The starting design was a 121-residue nanobody (VHH), modelled against a loop-rich patch of a bacterial MIP18 family-like domain-containing protein. Every structure here, like every gain, loss or unchanged result, was computed rather than measured.

Target, possibly a single domain of the protein: MITEELVRAALTNVVDPEIGLDIVNLGLVYRIDVLENGHLVDIDMTLTTPACPAGPQIIEQARQAVLSLADVYKGLEEVKINLVWTPFWNPSLMSEDAREELGFY

Starting design: EVQLVESGGGLVQPGGSLRLSCAASGSLENVVIVAWYRQAPGKGRELVAGILLGIYTYYADSVKGRFTISRDNAKNTLYLQMNSLRPEDTAVYYCAFLLKDRYTGRKERYWGQGTLVTVSS

A model of the two together, with the target as the first chain:
């Protein structure tokens, strides 16, 4: 059965093109729920700013990265990405590794 | 290629103020971070203040409320306003720009030459 950990791992393949770090290490993924016995994955995520020009690309890449898990986990049928702004993203949400890579700690 | 030239350092008494400037020239596309670092004698270089993506500011705890980072994009100049200076602020101050190469995705950090700030009676 698909798990939150597997979903989070898939999302590390999605890179914010402005910063050059993946959306998990940037702290853009707020919630991952595996629902309906693994048939539905429901995700809340945000962007570094509401004006992010790469926003639509990042959202679609996230959906496709998680959907690719269906190649192994055949029960996965639907991935829902919710774009949320509460809380607004800020750099304190980045992982320690991300802050160290950017030299911004 | 980016060139950074700092100015505004000098000798100042405790409680005084200085404003550092960093004039940036060259190919300034895709700037991810602009920042001030400092290096005190015998110590490692530390981040003092920074701006991420032109929006998010950071200050080291030791300078919060006393230092203000700002940027004038029209002049390509980064500033550090330093108020209520203390002897422990004595250091060489460096500006740094982190750019992301649009073609390769590689991040490269450029440094200025440094400007000395001495806080002493």
């Amino acid at each position: 059965m698909i798990t939150e950990e597997l979903v989070r791992a898939a999302l590390t393949n999605v890179v914010d093109p402005e910063i050059g770090l993946d959306i998990v290490n940037l702290g853009l993924v707020y919630r991952i729920d595996v629902l309906e016995n693994g048939h539905l994955v429901d995700i809340d995520m945000t962007l570094t700013t509401p004006a992010c020009p790469a926003g639509p690309q990042i959202i679609e890449q996230a959906r496709q990265a998680v959907l690719s898990l269906a190649d192994v986990y055949k029960g996965l049928e639907e991935v829902k990405i919710n774009l949320v702004w509460t809380p607004f993203w800020n750099p304190s949400l980045m992982s320690e590794d991300a802050r160290e890579e950017l030299g911004f700690y | 290629e980016v060139q950074l030239v700092e100015s505004g350092g000098g000798l100042v008494q405790p409680g005084g103020s200085l404003r550092l400037s960093c004039a940036a020239s060259g190919s300034l596309e895709n700037v991810v971070i602009v920042a001030w670092y400092r290096q005190a004698p015998g110590k490692g270089r530390e981040l003092v203040a920074g701006i991420l993506l032109g929006i998010y500011t950071y200050y080291a705890d030791s300078v919060k409320g006393r230092f203000t980072i700002s940027r004038d994009n029209a002049k390509n100049t980064l500033y550090l306003q330093m108020n209520s200076l203390r002897p422990e602020d004595t250091a060489v101050y460096y500006c740094a720009f982190l750019l992301k190469d649009r073609y390769t995705g590689r991040k490269e950090r450029y440094w200025g030459q440094g400007t000395l700030v001495t806080v002493s009676s």

Residues are numbered sequentially along each chain, not by an antibody scheme. All three of the nanobody's binding loops (CDRs) met the target. In CDR1, I33 lay against target L102 and F104. In CDR2, L52, L53, Y56 and Y58 spread over target I19, T48, W89, P91, F104 and Y105. In CDR3, K100, K107 and R109 hydrogen-bonded to the target backbone at P17, G20 and L102, respectively. From the framework, Y37 bonded to the backbone of target G103, and L47 rested on target F104.

## Step 1: I33Y and L52I

Binder I33, which touched target L102 and F104, became a larger tyrosine, and binder L52, against target P91 and F104, became isoleucine. The pair gave a predicted loss relative to the starting design and was dropped. The variant could not be placed reliably on the target, so its contacts were unknown. Crowding near target F104 was a plausible cause, but either mutation could have been responsible.

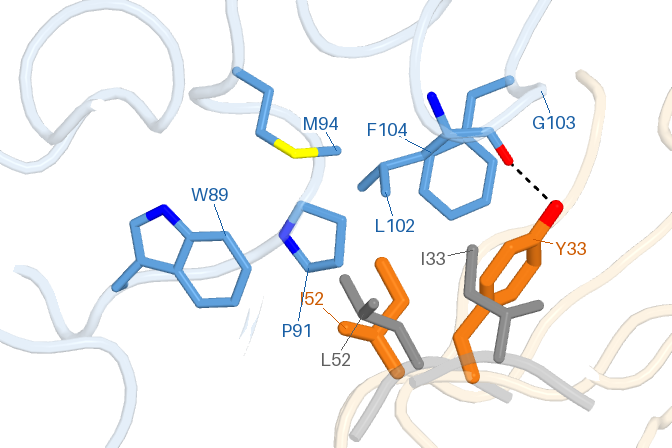
Binder mutations I33Y and L52I near target P91, L102 and F104, with old side chains in gray, new ones in orange and target residues in blue. Only one of the repeated predictions is pictured each time, with dashes for its possible hydrogen bonds; a bond that most other predictions lack is treated as absent in the text.

## Step 2: V32R

In CDR1, V32 only grazed target E18, and this step replaced it with a long, positively charged arginine. The variant was predicted to bind worse than the starting design and was set aside. No dependable model of the complex emerged. A nearby glutamate does not guarantee a salt bridge, and arginine may have been too long for the site.

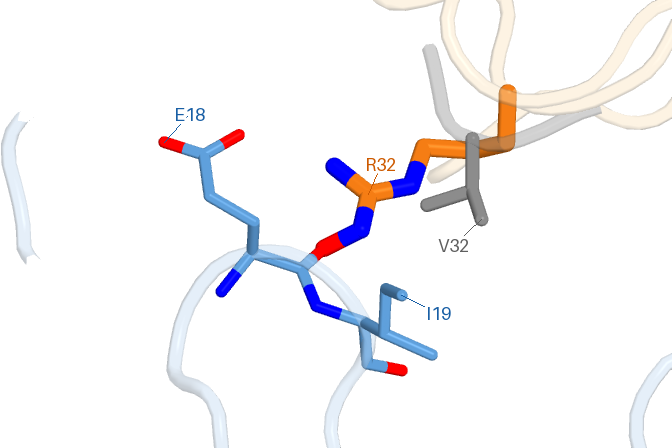
Binder V32R beside target E18 and I19.

## Step 3: L53W

Tryptophan replaced L53, a CDR2 residue lying against target I19 and T48. It underperformed the starting design in silico, so leucine stayed. The binding geometry was uncertain. Both side chains are hydrophobic, which suggested a problem with the size or shape of the rigid indole ring.

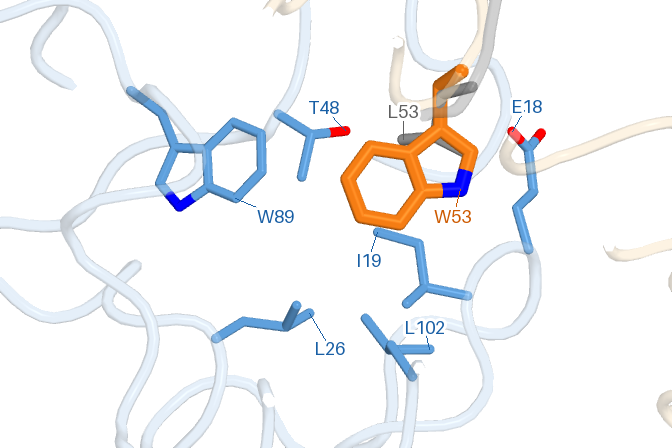
Binder L53W with nearby target residues, including I19, T48 and W89.

## Step 4: G50R

G50 of CDR2, in marginal contact with target F104, was changed to arginine. Against the starting design, this was computed to be unfavorable and was not kept. The nanobody had no well-defined position afterward. Glycine often occupies places with little room, and a large charged side chain may have been hard to fit beside the target's phenyl ring.

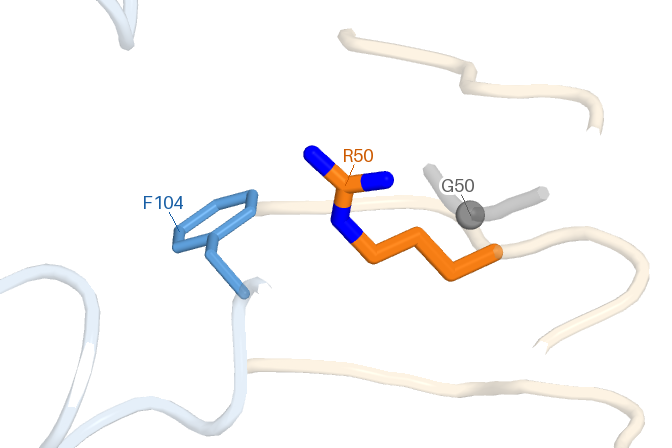
Binder G50R next to target F104.

## Step 5: L52F and Y56S

This step changed two CDR2 residues. L52, touching target P91 and F104, became phenylalanine. Y56, which lay on target W89 and P91 and hydrogen-bonded to the backbone of T48, became serine. The result was a predicted loss, and the starting design stood. Without a trustworthy structure, the cause remained open: serine probably could not span the distance that tyrosine had, and phenylalanine may have crowded its neighbors.

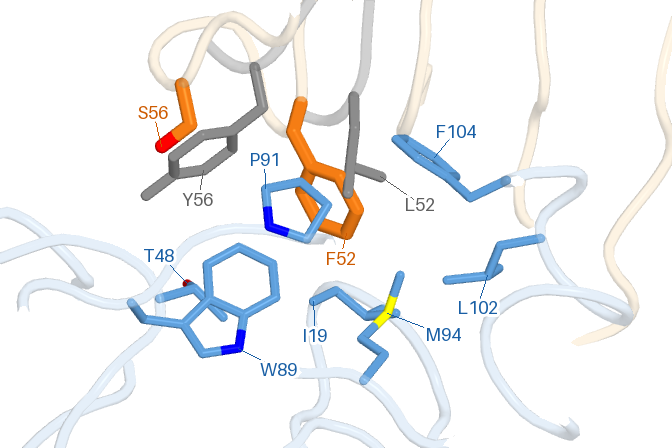
Binder L52F and Y56S among target T48, W89, P91 and F104.

## Step 6: L53K

Binder L53, in contact with target I19 and T48, was next exchanged for lysine. This variant was predicted to bind worse than the starting design and was discarded. Its contacts could not be assigned with confidence. Together with the tryptophan result, this suggested that the surface around target I19 suited a moderately sized, uncharged side chain.

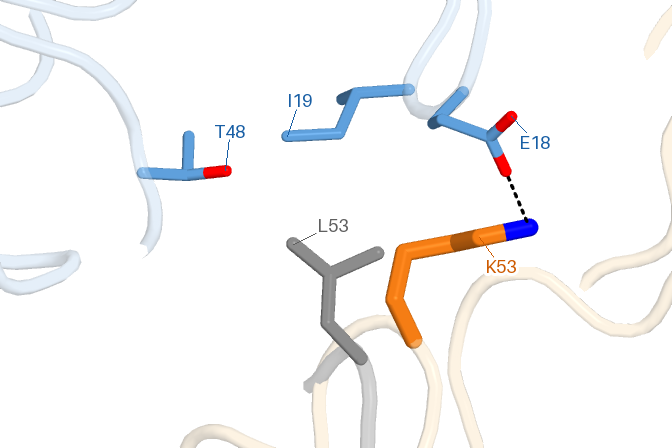
Binder L53K near target E18, I19 and T48.

## Step 7: L52H and K100Y

Histidine replaced binder L52, against target P91 and F104. Tyrosine replaced K100 of CDR3, which bonded to the backbone of target P17 and touched G20. The combination underperformed the starting design in silico and was left behind. No convincing arrangement of the complex was found. Added polarity in a hydrophobic patch or removal of the lysine's hydrogen bond could each have contributed.

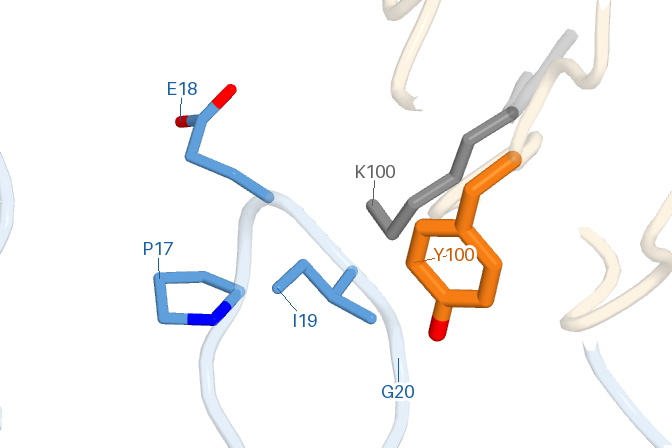
Binder K100Y alongside target P17, E18, I19 and G20.

## Step 8: L98Y

L98, near the base of CDR3, just brushed target L102 and was enlarged to tyrosine. A predicted loss followed, leaving the starting design as the best design so far. The variant's placement was too uncertain to interpret. Light contact need not mean spare room, and the ring may not have fitted.

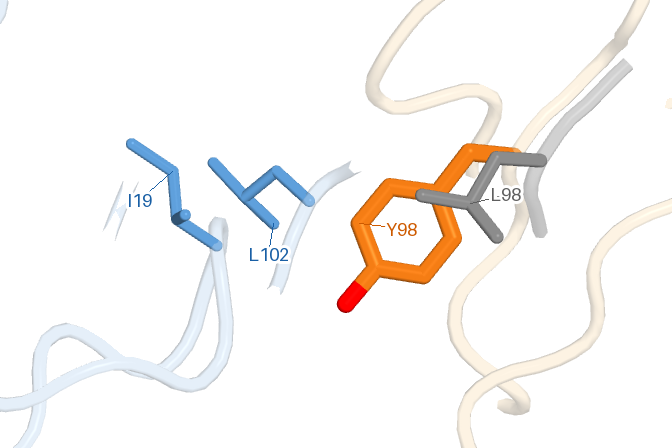
Binder L98Y with target I19 and L102.

## Step 9: G105N

Binder G105, in CDR3, had no consistent contact with the target and was mutated to asparagine. This brought a predicted gain, and the variant became the best design so far. Binder N105 now rested against target G20, while framework L47 lost its contact with target F104. The side chain probably helped by covering more of the target loop, where a glycine leaves the backbone accessible. It may also have made CDR3 less flexible.

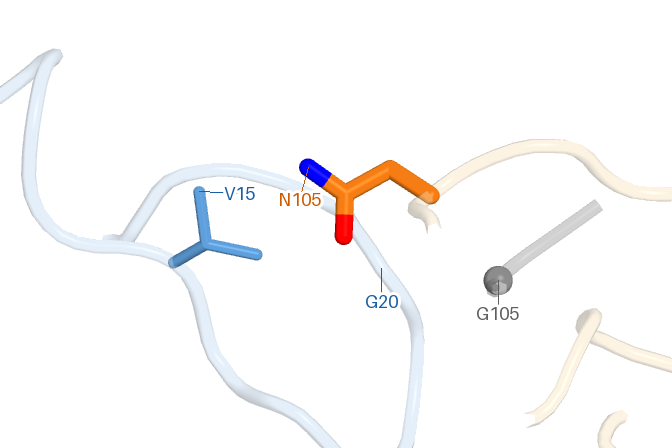
Binder G105N near target V15 and G20.

## Step 10: I33T and K107L

Binder I33, against target L102 and F104, became threonine, and K107 of CDR3 became leucine. The lysine had hydrogen-bonded to the backbone of target G20, touched E101 and L102, and formed a salt bridge with E101. The pair was computed to be unfavorable relative to the G105N design and was rejected.

Binder T33 kept contact with target F104 and bonded to the backbone of L102, but binder L107 merely leaned on target E101. Elsewhere, binder K100 and N105 stopped packing against target G20, and binder R109 moved its backbone bond from target L102 to E101. Added contacts from binder L47 to target F104 and binder K100 to target E18 apparently did not compensate. Losing the lysine's polar links was a likely cause, though it was not tested alone.

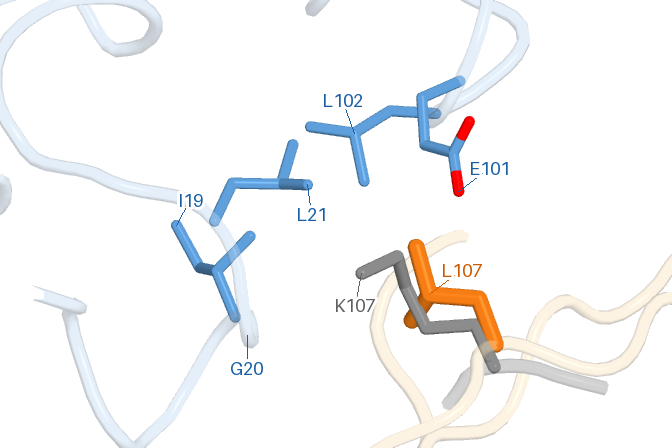
Binder K107L with target G20, E101 and L102.

## Step 11: I33V

Binder I33, still against target L102 and F104, was shortened by one carbon to valine. The predicted gain was large, and I33V was carried forward with G105N. V33 only skimmed those target residues, while binder K107 gained a hydrogen bond to the backbone of target I19. Isoleucine may have been slightly too bulky, with valine letting the surrounding loops settle while keeping the site hydrophobic. Less contact at one position can accompany a better overall fit.

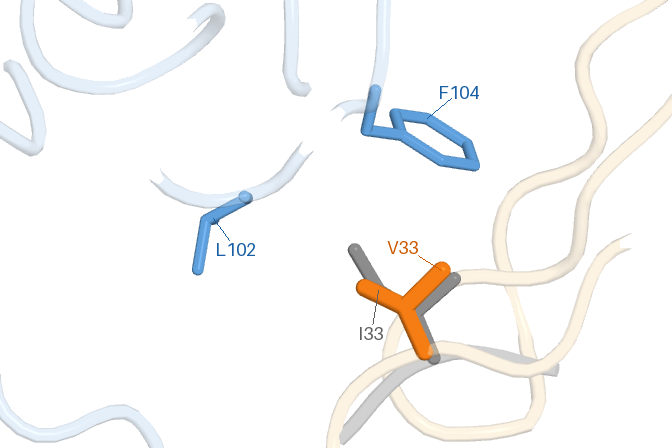
Binder I33V facing target L102 and F104.

## Step 12: V31I and Y58R

V31 of CDR1, with no persistent target contact, became isoleucine. Y58 of CDR2, lying against target F104 and Y105, became arginine. The variant outperformed the best design so far in silico, and both mutations were kept.

Binder I31 still made no steady contact. R58 preserved the tyrosine's packing and bonded to the backbone of target Y105, a link the tyrosine had made at the start but no longer held. Binder L47 gained a backbone hydrogen bond to target Y105, and binder L53 lost contact with target T48. A firmer hold on the end of the target chain could explain the gain, but an indirect effect of I31 could not be excluded.

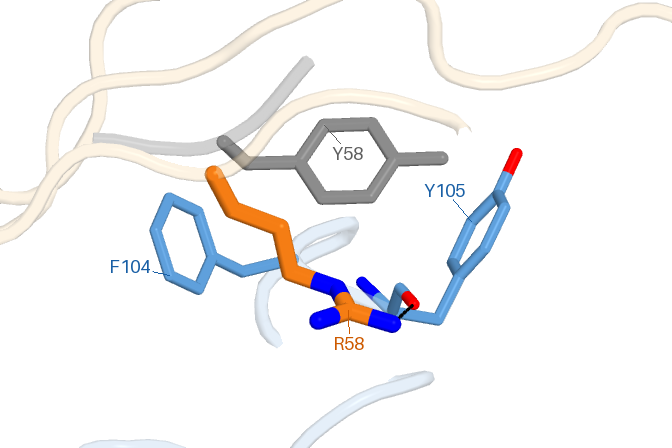
Binder Y58R beside target F104 and Y105.

## Step 13: V32I and T104S

Binder V32, by now resting on target I19, became isoleucine, and binder T104, a CDR3 residue without a stable target contact, became serine. Predicted binding was essentially unchanged, so neither was adopted. I32 touched target I19 as valine had, and S104 remained uninvolved. These conservative exchanges seemed to leave the interface much as it was.

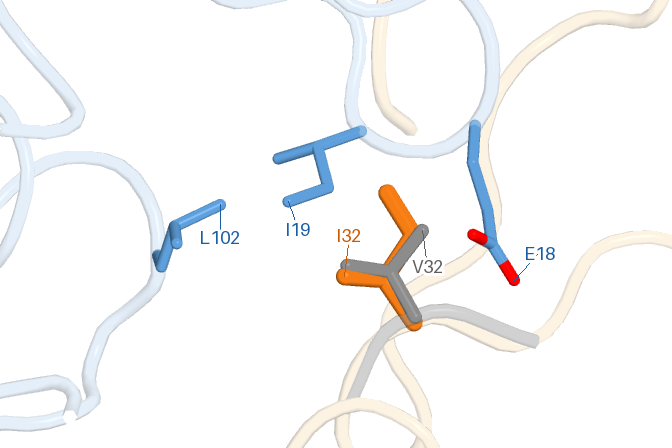
Binder V32I near target E18, I19 and L102.

## Step 14: Y56K

Lysine replaced binder Y56, which lay across target W89 and P91 and bonded to the backbone of T48. The variant was predicted to bind far worse than the best design so far and was dropped. It had no reliable binding geometry. Lysine can donate hydrogen bonds, but it lacks the flat aromatic face that fits well against tryptophan and proline, which probably mattered here.

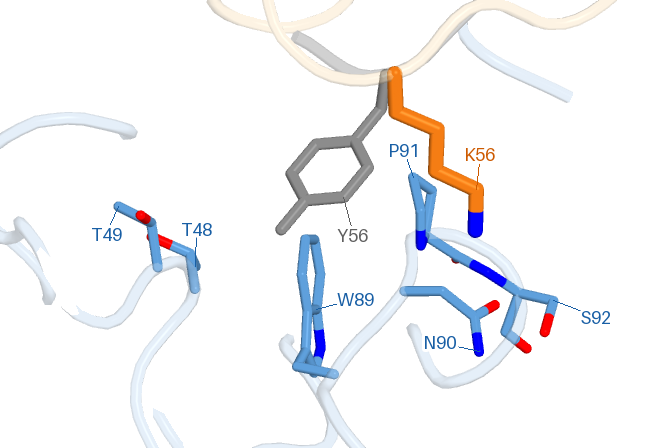
Binder Y56K, laid onto the earlier design's pose, near target T48, W89 and P91.

## Step 15: L53I

Binder L53, now packed only against target I19, was swapped for its isomer isoleucine. The computed effect was neutral, and leucine was retained. I53 made the same contact. Alongside the losses with tryptophan and lysine, this suggested that size and hydrophobicity mattered more than where the side chain branched.

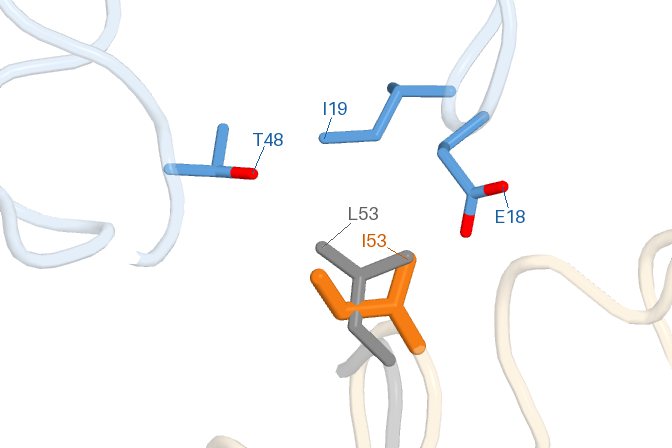
Binder L53I with target E18, I19 and T48.

## Step 16: Y56L

Binder Y56, with its contacts to target W89 and P91 and its bond to the T48 backbone, was changed to hydrophobic leucine. The outcome was a large predicted loss, and tyrosine stayed. The complex could not be modelled with confidence. Since lysine had also fared badly, as had serine in a paired mutation, the site appeared to need tyrosine's ring, its hydroxyl or both.

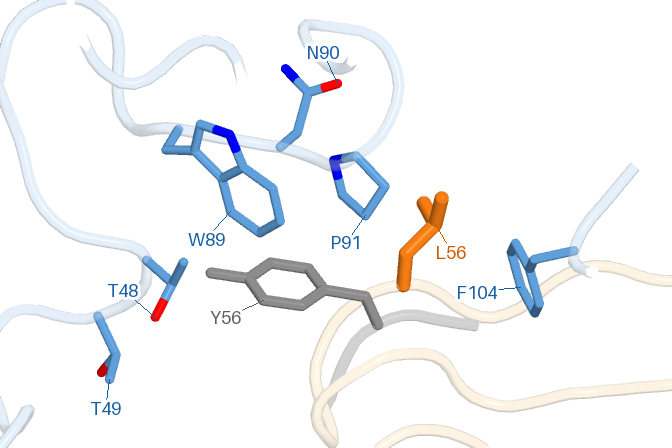
Binder Y56L among target T48, W89, P91 and F104.

## Step 17: R58E

Glutamate reversed the charge of binder R58, which touched target F104 and Y105 and bonded to the latter's backbone. The variant performed about as well in silico as the best design so far, which kept its arginine. E58 retained only the contact with target F104, so the contacts did not explain the tie. Positive charge and the backbone bond seemed dispensable here, a further reason not to credit step 12 to arginine alone.

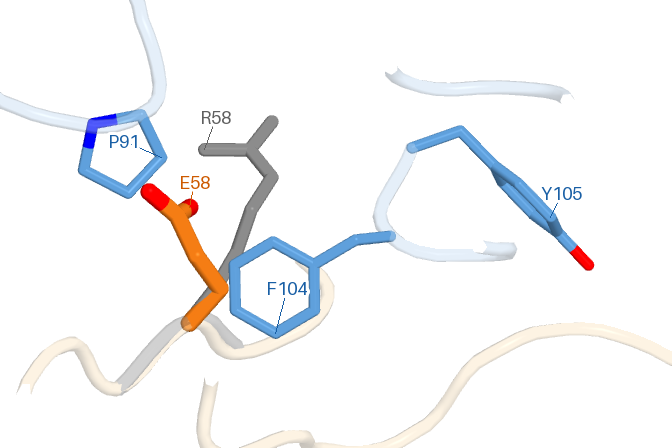
Binder R58E near target P91, F104 and Y105.

## Step 18: V33I and I55R

Binder V33, lightly touching target L102 and F104, was returned to isoleucine, while I55 of CDR2, which grazed target T49, became arginine. The pair was computed to be unfavorable against the best design so far and was not kept. Both new residues made fuller contact with those same partners. Binder K100 also gained contact with target E18, while binder K107 stopped packing against target E101. The loss was consistent with the preference for valine in step 11, although I55R may have played a part.

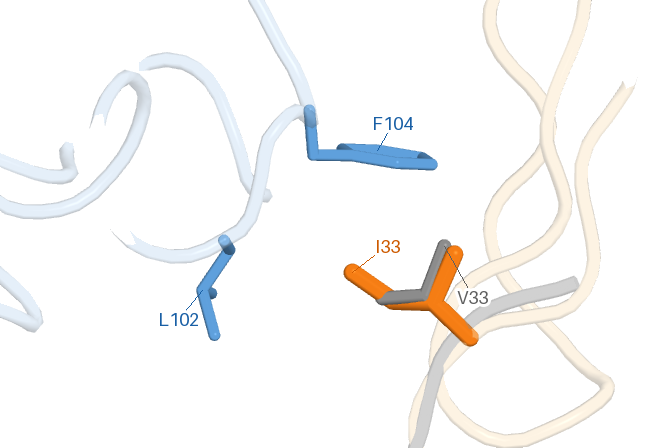
Binder V33I against target L102 and F104.

## What the target wants from a binder

The best design overall came from step 12 and carried V31I, I33V, Y58R and G105N. It was predicted to bind far better than the starting design, and its interface was modelled with confidence.

Final design: EVQLVESGGGLVQPGGSLRLSCAASGSLENIVVVAWYRQAPGKGRELVAGILLGIYTRYADSVKGRFTISRDNAKNTLYLQMNSLRPEDTAVYYCAFLLKDRYTNRKERYWGQGTLVTVSS

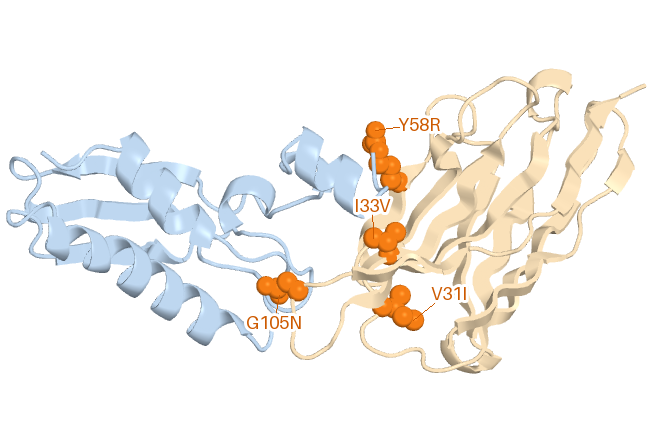
The whole final complex, with the target in pale blue, the binder in pale orange and side chains that differ from the start as orange spheres.

The predictions favored a binder that covered the target's hydrophobic side chains while hydrogen-bonding to its exposed backbone. The clearest preference was for tyrosine at binder position 56, which did both at target W89, P91 and T48. Around it, modest aliphatic residues fared best: valine at 33 near target L102 and F104, and valine or isoleucine at 32 and leucine or isoleucine at 53 against target I19. Binder L52 and L98 added to this surface, though L52 was only ever changed in pairs.

In CDR3, the favored arrangement had K100 and N105 on the target loop from P17 to G20, K107 linking target G20 and E101, and R109 bonding to the backbone of target E101 and L102. Of these, only N105 was tested alone. Framework Y37 and L47, never mutated, held the target's end from G103 to Y105, where binder position 58 tolerated either charge.

The predictions argued against replacing binder Y56, putting arginine at 32 or 50, using tryptophan or lysine at 53, or enlarging 33 or 98. At this largely hydrophobic core, they favored compact side chains over added bulk or charge.